The starting design was an antibody Fv that found no well-defined seat on its target, a copper-binding protein from Methylocystis. All structures and binding outcomes described here were predicted by computer, and none was measured.

Target: MKTYRRRQMTASIALAVGLAAGAVARDKERPVGEAEGVIRGVDAQEHKLMITHGPISGGIDMPAMTMAFQVAPSVDLSSLEKGQSVKFTVTRDDKGRYVVTAISRQK

Starting design: VH: EVQLVESGGGLVQPGGSLRLSCAASGFTFSSNGMHWVRQATGKGLEWVSGINSYGDTFYPDSVKGRFTISRENAKNSLYLQMNSLRAGDTAVYYCARNRLVKRGGEIDFDVWGQGTTVTVSS VL: DIQMTQSPSTLSASVGDRVTITCRASQSISKYLAWYQQKPGKAPKLLIYKASTLYSGVPSRFSGSGSGTEFTLTISSLQPDDFATYYCKQASSLYTFGQGTKVEIK

Structure prediction before any mutation:
Amino acid sequence: MKTYRRRQMTASIALAVGLAAGAVARDKERPVGEAEGVIRGVDAQEHKLMITHGPISGGIDMPAMTMAFQVAPSVDLSSLEKGQSVKFTVTRDDKGRYVVTAISRQK
Amino acid sequence: EVQLVESGGGLVQPGGSLRLSCAASGFTFSSNGMHWVRQATGKGLEWVSGINSYGDTFYPDSVKGRFTISRENAKNSLYLQMNSLRAGDTAVYYCARNRLVKRGGEIDFDVWGQGTTVTVSS
Amino acid sequence: DIQMTQSPSTLSASVGDRVTITCRASQSISKYLAWYQQKPGKAPKLLIYKASTLYSGVPSRFSGSGSGTEFTLTISSLQPDDFATYYCKQASSLYTFGQGTKVEIK
């Protein structure tokens, strides 16, 4: 089993709060990646998914591996099962966690 | 010109420690993933550590807990701290860039250094 | 762990020959496979990534194909500069290299 540890290293988010110059700085480009994978576990209590995923595209610098993802509250976990092939969207939040923001089954 | 130059190899006894360095130039170091790959004499290539542009680190089971990869973006430098060394760690150690382009995604290990030799012997 | 097996281990060929090297994964890696060339005493060089995408500056006589568990590297007309050892590498679950294929002069 390969364990992935993240460091919260994105200085651009944590230090940018004081720079809102009349416009909301909300459109700072948080990278959004896409990947394919297979569900290895669903943790509804912690709102997490274990996914064996391929490379993540779209500027998220993360190798292909099996890892646990946080899941955005808007994503319904109840329809997901171990063994399902999925396509999903992921971002990296202010605390350096990788968050699934959209997910769908693949045929 | 994009270059990676390894240093810090040498002879060490089993159980010992060694720190490898890799100096990068000619590209935006902080925007790329970096890796260590080793090759024992007459053997194939083995990936032994990676660090992404965010500082997250990755290891195979064979070195996990013994090797620590790190980077100093301000110095364009990559490091590998190797502890509890074994005879099986004897190899040439290469650093490599895993290039990330915004639209095309990952371009595998596209630039490599010349390697530095680590010998673990009684 | 994903095991990568190359065949043949050694291949003798003449300049001008069409050379095919095979790499097989122990489980599907989709198309997340790269090919590298290595000459003695030198670091590897990237040839192909994502199974079939030619890296910048690599001669067009090199091509890659395959997906899933079976992949090939083809050199359409072998040149003197192509005598080397070739490695495949999967990138579907961290990274694993094949054991290598040495292409030597007949």
């Amino acid at each position: 089993m390969k364990t992935y540890r993240r460091r919260q290293m994105t200085a651009s988010i944590a230090l940018a709060v004081g720079l809102a110059a009349g416009a909301v700085a909300r459109d700072k480009e948080r990278p959004v990646g896409e990947a394919e994978g297979v569900i290895r576990g669903v943790d509804a209590q912690e709102h997490k998914l274990m996914i064996t995923h391929g490379p993540i595209s779209g500027g998220i610098d993360m190798p292909a591996m099996t890892m646990a993802f946080q899941v955005a509250p808007s994503v319904d976990l109840s329809s997901l099962e171990k063994g399902q092939s999925v396509k999903f969207t992921v971002t990296r939040d202010d605390k350096g966690r990788y968050v699934v923001t959209a997910i769908s089954r693949q045929k | 010109e994009v270059q990676l130059v390894e240093s810090g190899g040498g002879l060490v006894q089993p159980g010992g420690s060694l720190r490898l360095s890799c100096a990068a130039s000619g590209f935006t170091f902080s925007s790329n993933g970096m890796h260590w790959v080793r090759q024992a004499t007459g053997k194939g290539l083995e990936w032994v550590s990676g660090i992404n542009s965010y500082g997250d680190t990755f290891y195979p089971d064979s070195v996990k807990g013994r090797f620590t990869i790190s980077r100093e973006n301000a110095k364009n430098s990559l490091y590998l701290q190797m502890n509890s060394l074994r005879a099986g760690d004897t190899a040439v150690y290469y650093c490599a860039r895993n290039r990330l382009v915004k639209r095309g995604g990952e371009i595998d290990f596209d630039v490599w250094g010349q390697g530095t030799t680590v010998t673990v012997s009684s | 762990d994903i095991q990568m097996t190359q065949s043949p281990s050694t291949l003798s060929a003449s300049v001008g020959d069409r050379v095919t090297i095979t790499c097989r994964a122990s489980q599907s890696i989709s198309k997340y496979l790269a090919w590298y060339q290595q000459k003695p005493g030198k670091a590897p060089k990237l040839l192909i990534y994502k199974a079939s995408t030619l890296y910048s500056g690599v001669p067009s006589r090199f091509s890659g194909s395959g997906s899933g568990t079976e992949f090939t590297l083809t050199i359409s007309s072998l040149q003197p500069d192509d005598f080397a050892t070739y490695y495949c590498k999967q990138a579907s679950s961290l990274y694993t290299f094949g054991q290598g294929t040495k292409v030597e002069i007949k």

HC and LC denote the binder's heavy and light chains, each numbered sequentially.

## HC Asp56→Tyr/LC Tyr32→Phe

The HC Asp56→Tyr/LC Tyr32→Phe variant was predicted to engage the target less strongly than the starting design did. CDR-H2 traded a negative charge for a ring, and CDR-L1 lost a hydroxyl. Neither design could be placed reliably, so contacts offered no explanation.

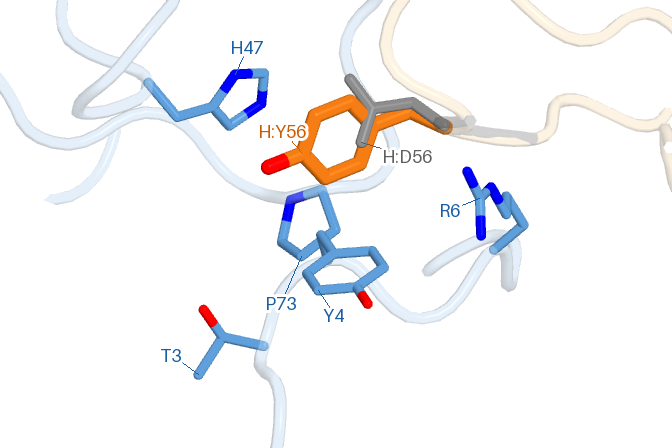
HC Asp56→Tyr, with the old side chain gray, the new one orange, and target residues including Tyr4, Arg6 and His47 blue. These views use one predicted model apiece and draw its polar contacts as dashes; the text counts only contacts that most of the models share.

## HC Tyr54→Pro/LC Tyr32→Phe

Also built from the starting design, HC Tyr54→Pro/LC Tyr32→Phe was the weaker predicted binder. Its placement remained uncertain. Proline removed an aromatic surface and may have constrained CDR-H2, but the LC mutation could equally have been responsible.

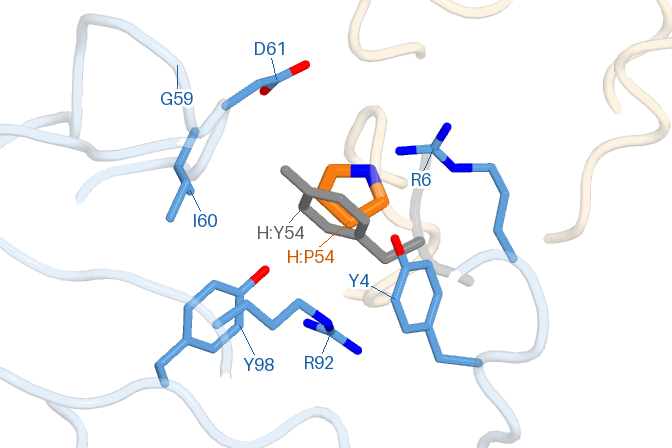
HC Tyr54→Pro, shown with target Ile60, Arg92 and Tyr98.

## HC Gly104→Pro/LC Ser92→Gly

The complex bearing HC Gly104→Pro/LC Ser92→Gly was computed to be tighter than the starting one. A defined binding mode emerged, with HC Pro104 against target Glu34 and LC Gly92 grazing target His53 and Ala64. Proline may have stiffened CDR-H3 while glycine made room in CDR-L3. This variant became the current lead.

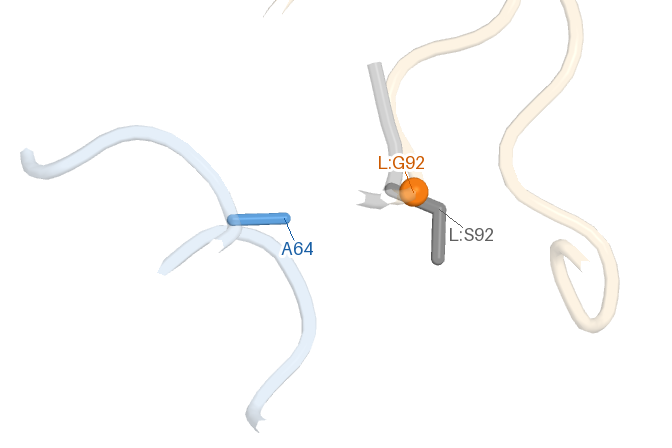
LC Ser92→Gly, shown with target Ala64.

## LC Tyr32→Asn/LC Tyr95→Ile

In the model, LC Tyr32→Asn/LC Tyr95→Ile engaged the target far less strongly than the current lead did. LC Tyr32 had covered target Gly54 and Pro55, and LC Tyr95 had rested on target Pro63. Aromatic faces pair well with proline rings, so losing both may explain why the variant had no clear orientation.

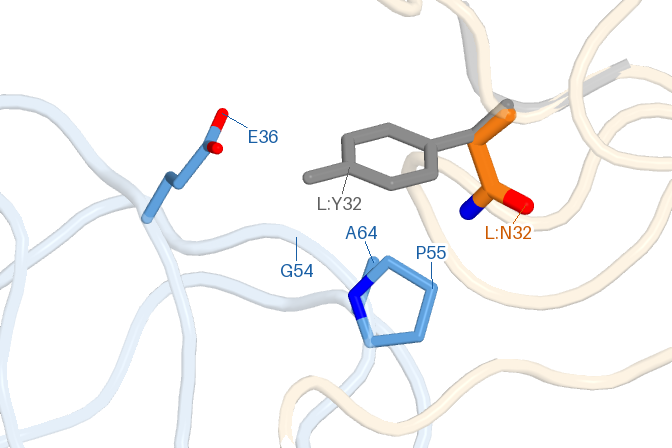
LC Tyr32→Asn, shown with target Glu36, Gly54 and Pro55.

## LC Ala91→Val/LC Ser93→Thr

Derived from the current lead, LC Ala91→Val/LC Ser93→Thr was expected to be the weaker binder. Both original CDR-L3 residues had brushed target Ala64, and LC Ala91 also reached target Pro55. The variant could not be positioned with confidence, perhaps because β-branched side chains crowded the loop.

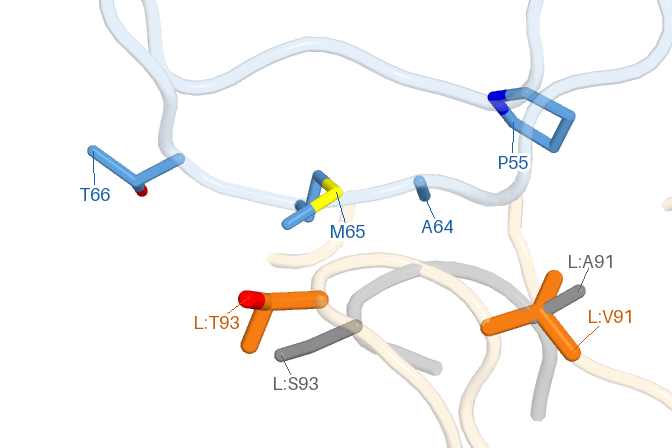
LC Ala91→Val/LC Ser93→Thr, shown with target Pro55 and Ala64.

## LC Tyr32→Val/LC Gly92→Leu

With LC Tyr32→Val/LC Gly92→Leu, the predicted complex was much looser than with the current lead. No dependable geometry remained. Valine probably could not replace the ring over target Gly54 and Pro55, while leucine added bulk where glycine had skimmed target His53 and Ala64.

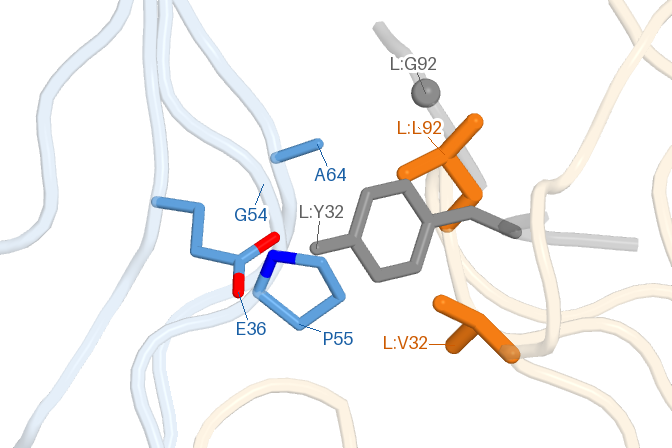
LC Tyr32→Val/LC Gly92→Leu, shown with target Gly54, Pro55 and Ala64.

## HC Leu100→Pro/LC Thr53→Asn

The HC Leu100→Pro/LC Thr53→Asn variant was modelled as engaging the target more strongly than the current lead did. HC Leu100 had lain against target Gly58, Gly59 and Asp61, whereas proline only grazed Gly58. LC position 53 made no lasting contact in either form. Contacts thus did not explain the gain, though proline may have favored a useful CDR-H3 shape. Both mutations were kept.

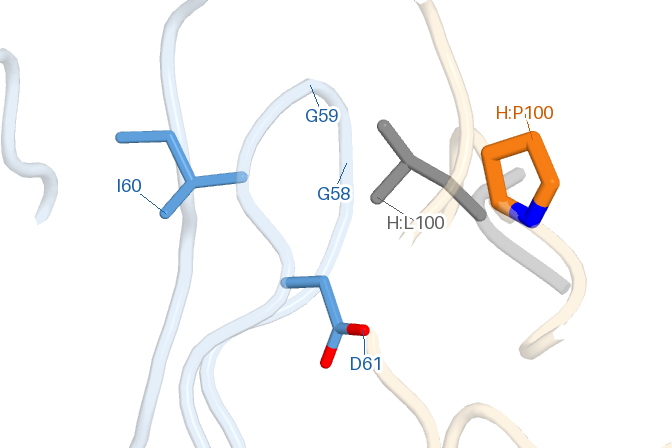
HC Leu100→Pro, shown with target Gly58 through Asp61.

## HC Phe58→Leu/LC Gly92→Met

Built on the current lead, HC Phe58→Leu/LC Gly92→Met was by far the weaker predicted binder. HC Phe58 had nestled against target Met62, Pro63 and Met65, a nonpolar patch well suited to a ring. Leucine offered less surface, and methionine may have crowded the approach to target Ala64, although the variant's placement was too uncertain to tell.

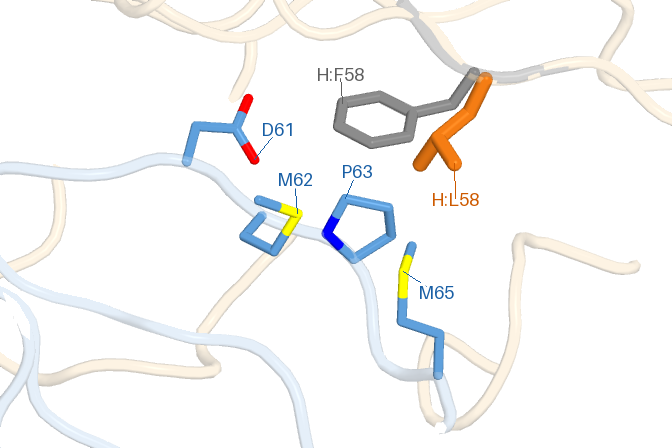
HC Phe58→Leu, shown with target Met62, Pro63 and Met65.

## HC Asn52→Asp/LC Tyr95→Val

The complex carrying HC Asn52→Asp/LC Tyr95→Val was expected to be far looser than that of the current lead. HC Asn52 had hydrogen-bonded to target Tyr98 and the backbone of target Asp61. Aspartate lacked the amide donor and risked repelling that acidic residue, while valine removed the ring from target Pro63. Either could explain the loss of a defined binding mode.

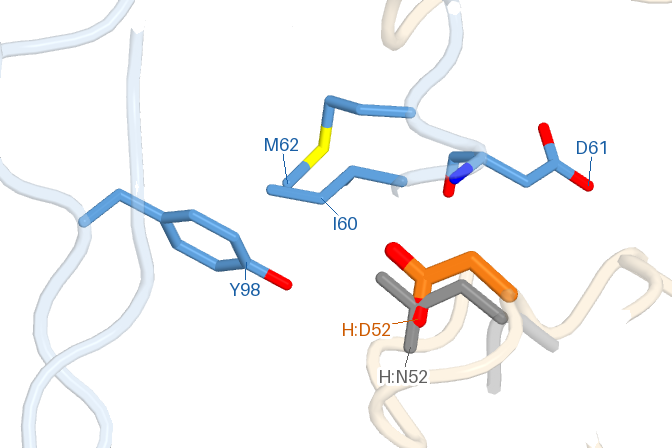
HC Asn52→Asp, shown with target Asp61 and Tyr98.

## HC Phe58→Leu/HC Val101→Tyr

The HC Phe58→Leu/HC Val101→Tyr variant was computed to engage the target less strongly than the current lead did. The binder shifted, and HC Leu58 met target Tyr4 and Pro63 but neither methionine. HC Tyr101 hydrogen-bonded to target Glu34, replacing valine's backbone bond to target Gly58. LC Leu94 also lost its backbone bond to target Ala64. The new contacts apparently did not repay these losses.

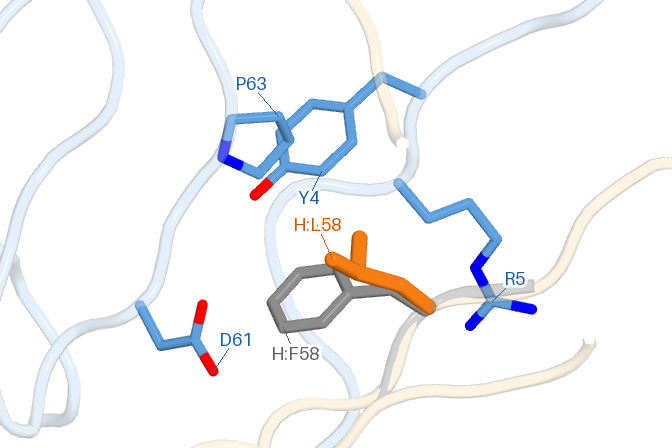
HC Phe58→Leu, shown with target Tyr4 and Pro63.

## HC Gly33→Phe/HC Val101→Ser

Made from the current lead, HC Gly33→Phe/HC Val101→Ser was the stronger predicted binder and replaced it. In CDR-H1, glycine had scarcely reached target Asp61, whereas phenylalanine spread over Asp61, Met62 and Pro63. HC Ser101 lost the backbone bond to target Gly58, but HC Gly105 gained a hydrogen bond to target Ser57. The added packing may have helped, though neither mutation was tested alone.

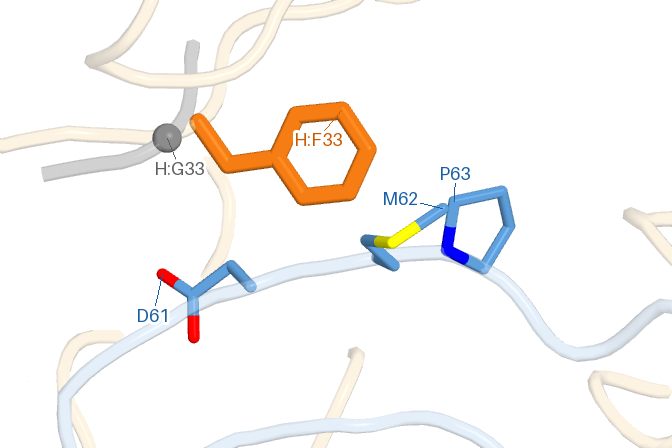
HC Gly33→Phe, shown with target Asp61, Met62 and Pro63.

## HC Phe33→Gly/HC Asp108→Gly

With HC Phe33→Gly/HC Asp108→Gly, the modelled complex was tighter than with the current lead, and both mutations were carried forward. The ring's packing disappeared, and HC position 108 had no persistent target contact before or after. The binder shifted, losing hydrogen bonds to target Ser57 and Asp61 while HC Asn52 and Ser53 bonded to the backbone of target Ile60 and Gly59, respectively. The phenylalanine was evidently dispensable here, and HC Gly108 may have acted through loop shape.

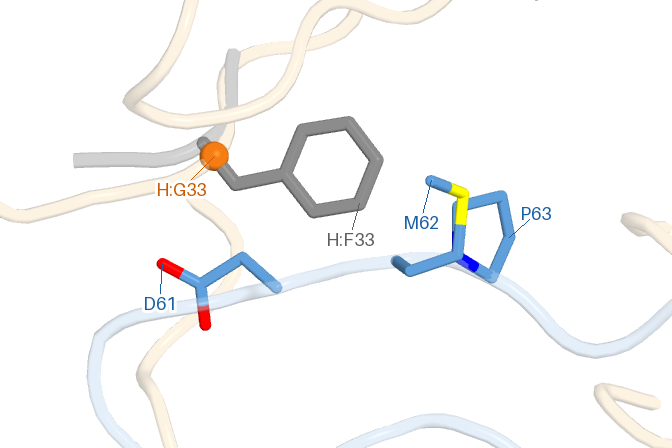
HC Phe33→Gly, shown with target Asp61, Met62 and Pro63.

## HC Tyr54→Phe/HC Asn98→His

The HC Tyr54→Phe/HC Asn98→His variant was predicted to engage the target more strongly than the current lead did, and it was retained. HC Phe54 kept tyrosine's contacts with target Ile60 and Arg92 and added Pro31. HC His98 hydrogen-bonded to target Asp61, whereas asparagine had lacked a steady partner. Hydrogen bonds from HC Asn52 to target Asp61 and from HC Arg103 to target Ser57 returned as those to Ile60 and Gly59 lapsed. Both nonpolar fit and histidine's longer reach plausibly contributed.

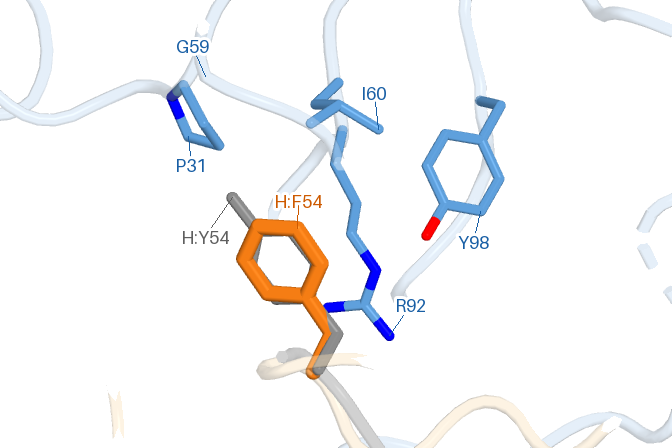
HC Tyr54→Phe, shown with target Pro31, Ile60 and Arg92.

## HC Phe54→Asp/HC Thr57→Ile

Derived from the current lead, HC Phe54→Asp/HC Thr57→Ile was computed to be much the weaker binder. It lacked a reliable orientation. HC Thr57 had made no consistent contact, so the likelier cause was a small, charged group replacing the ring beside nonpolar target Pro31 and Ile60.

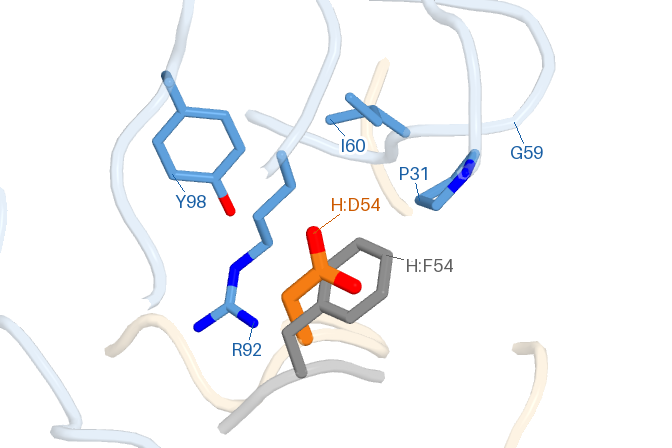
HC Phe54→Asp, shown with target Pro31, Ile60 and Arg92.

## HC Phe54→Ser/HC Asp56→Gly

The complex bearing HC Phe54→Ser/HC Asp56→Gly was predicted to be far looser than that of the current lead. HC Asp56 had formed a salt bridge with target Arg92 and a hydrogen bond with target Tyr98. Removing both this carboxylate and the nearby ring probably stripped CDR-H2 of much of its hold, and no clear placement survived.

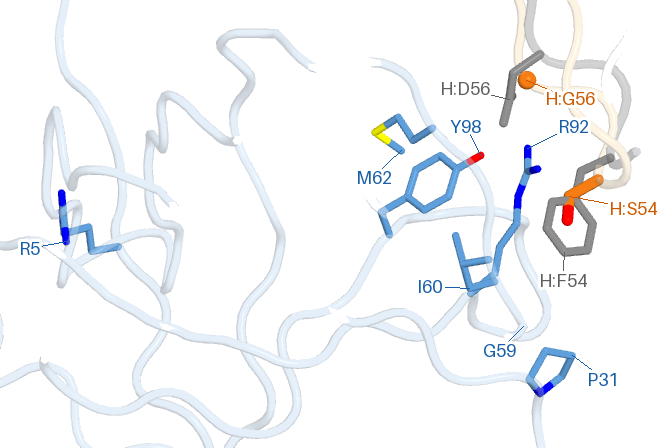
HC Phe54→Ser/HC Asp56→Gly, shown with target Ile60, Arg92 and Tyr98.

## HC Gly105→Asn/LC Ala91→Trp

In the model, HC Gly105→Asn/LC Ala91→Trp engaged the target far less strongly than the current lead did. Both small residues had lightly touched target Pro55. Tryptophan now pressed against it, but asparagine found no stable partner, the binder shifted, and HC Pro100 lost its packing with target Asp61. Although HC Gly33 and Asn52 gained contacts to that aspartate, the added bulk may have spoiled the overall fit.

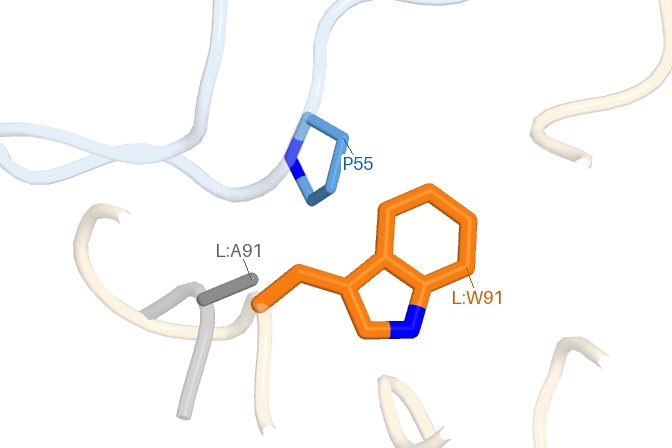
LC Ala91→Trp, shown with target Pro55.

## The resulting interface

The best design carried HC Tyr54→Phe/Asn98→His/Leu100→Pro/Val101→Ser/Gly104→Pro/Asp108→Gly and LC Thr53→Asn/Ser92→Gly. It had a well-defined interface and was predicted to bind far better than the starting design.

Final design: VH: EVQLVESGGGLVQPGGSLRLSCAASGFTFSSNGMHWVRQATGKGLEWVSGINSFGDTFYPDSVKGRFTISRENAKNSLYLQMNSLRAGDTAVYYCARHRPSKRPGEIGFDVWGQGTTVTVSS VL: DIQMTQSPSTLSASVGDRVTITCRASQSISKYLAWYQQKPGKAPKLLIYKASNLYSGVPSRFSGSGSGTEFTLTISSLQPDDFATYYCKQAGSLYTFGQGTKVEIK

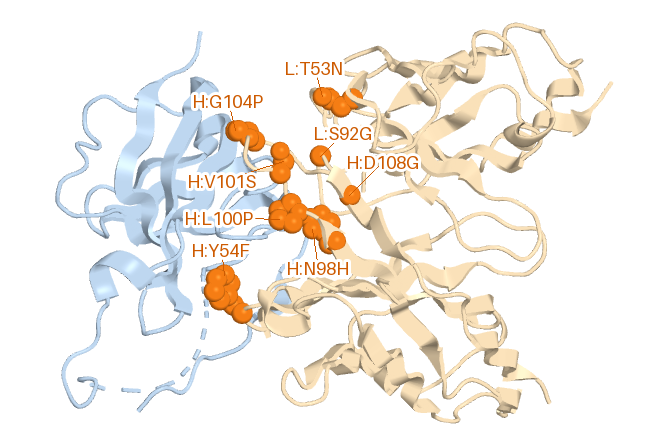
The final complex, with the target pale blue, the binder pale orange and side chains that differed from the start as orange spheres.

The predictions favored a binder that followed the target loop from Gly54 to Ala64 and covered nonpolar surfaces in and around it with aromatic rings. HC Phe54 lay on target Pro31 and Ile60, HC Phe58 on Met62, Pro63 and Met65, LC Tyr32 on Gly54 and Pro55, and LC Tyr95 on Pro63.

The preferred polar groups were an acid at HC 56 for target Arg92 and Tyr98, and hydrogen-bond donors at HC 52 and 98 for target Asp61. The backbones of HC Ser101, HC Arg103 and LC Leu94 added bonds to target Gly58, Ser57 and Ala64, respectively. Prolines at HC 100 and 104 accompanied predicted gains.

The predictions disfavored variants that removed those rings, placed an acid at HC 52 or 54, or enlarged the small residues at LC 91 to 93. Because mutations came in pairs, each single-position preference remained an inference.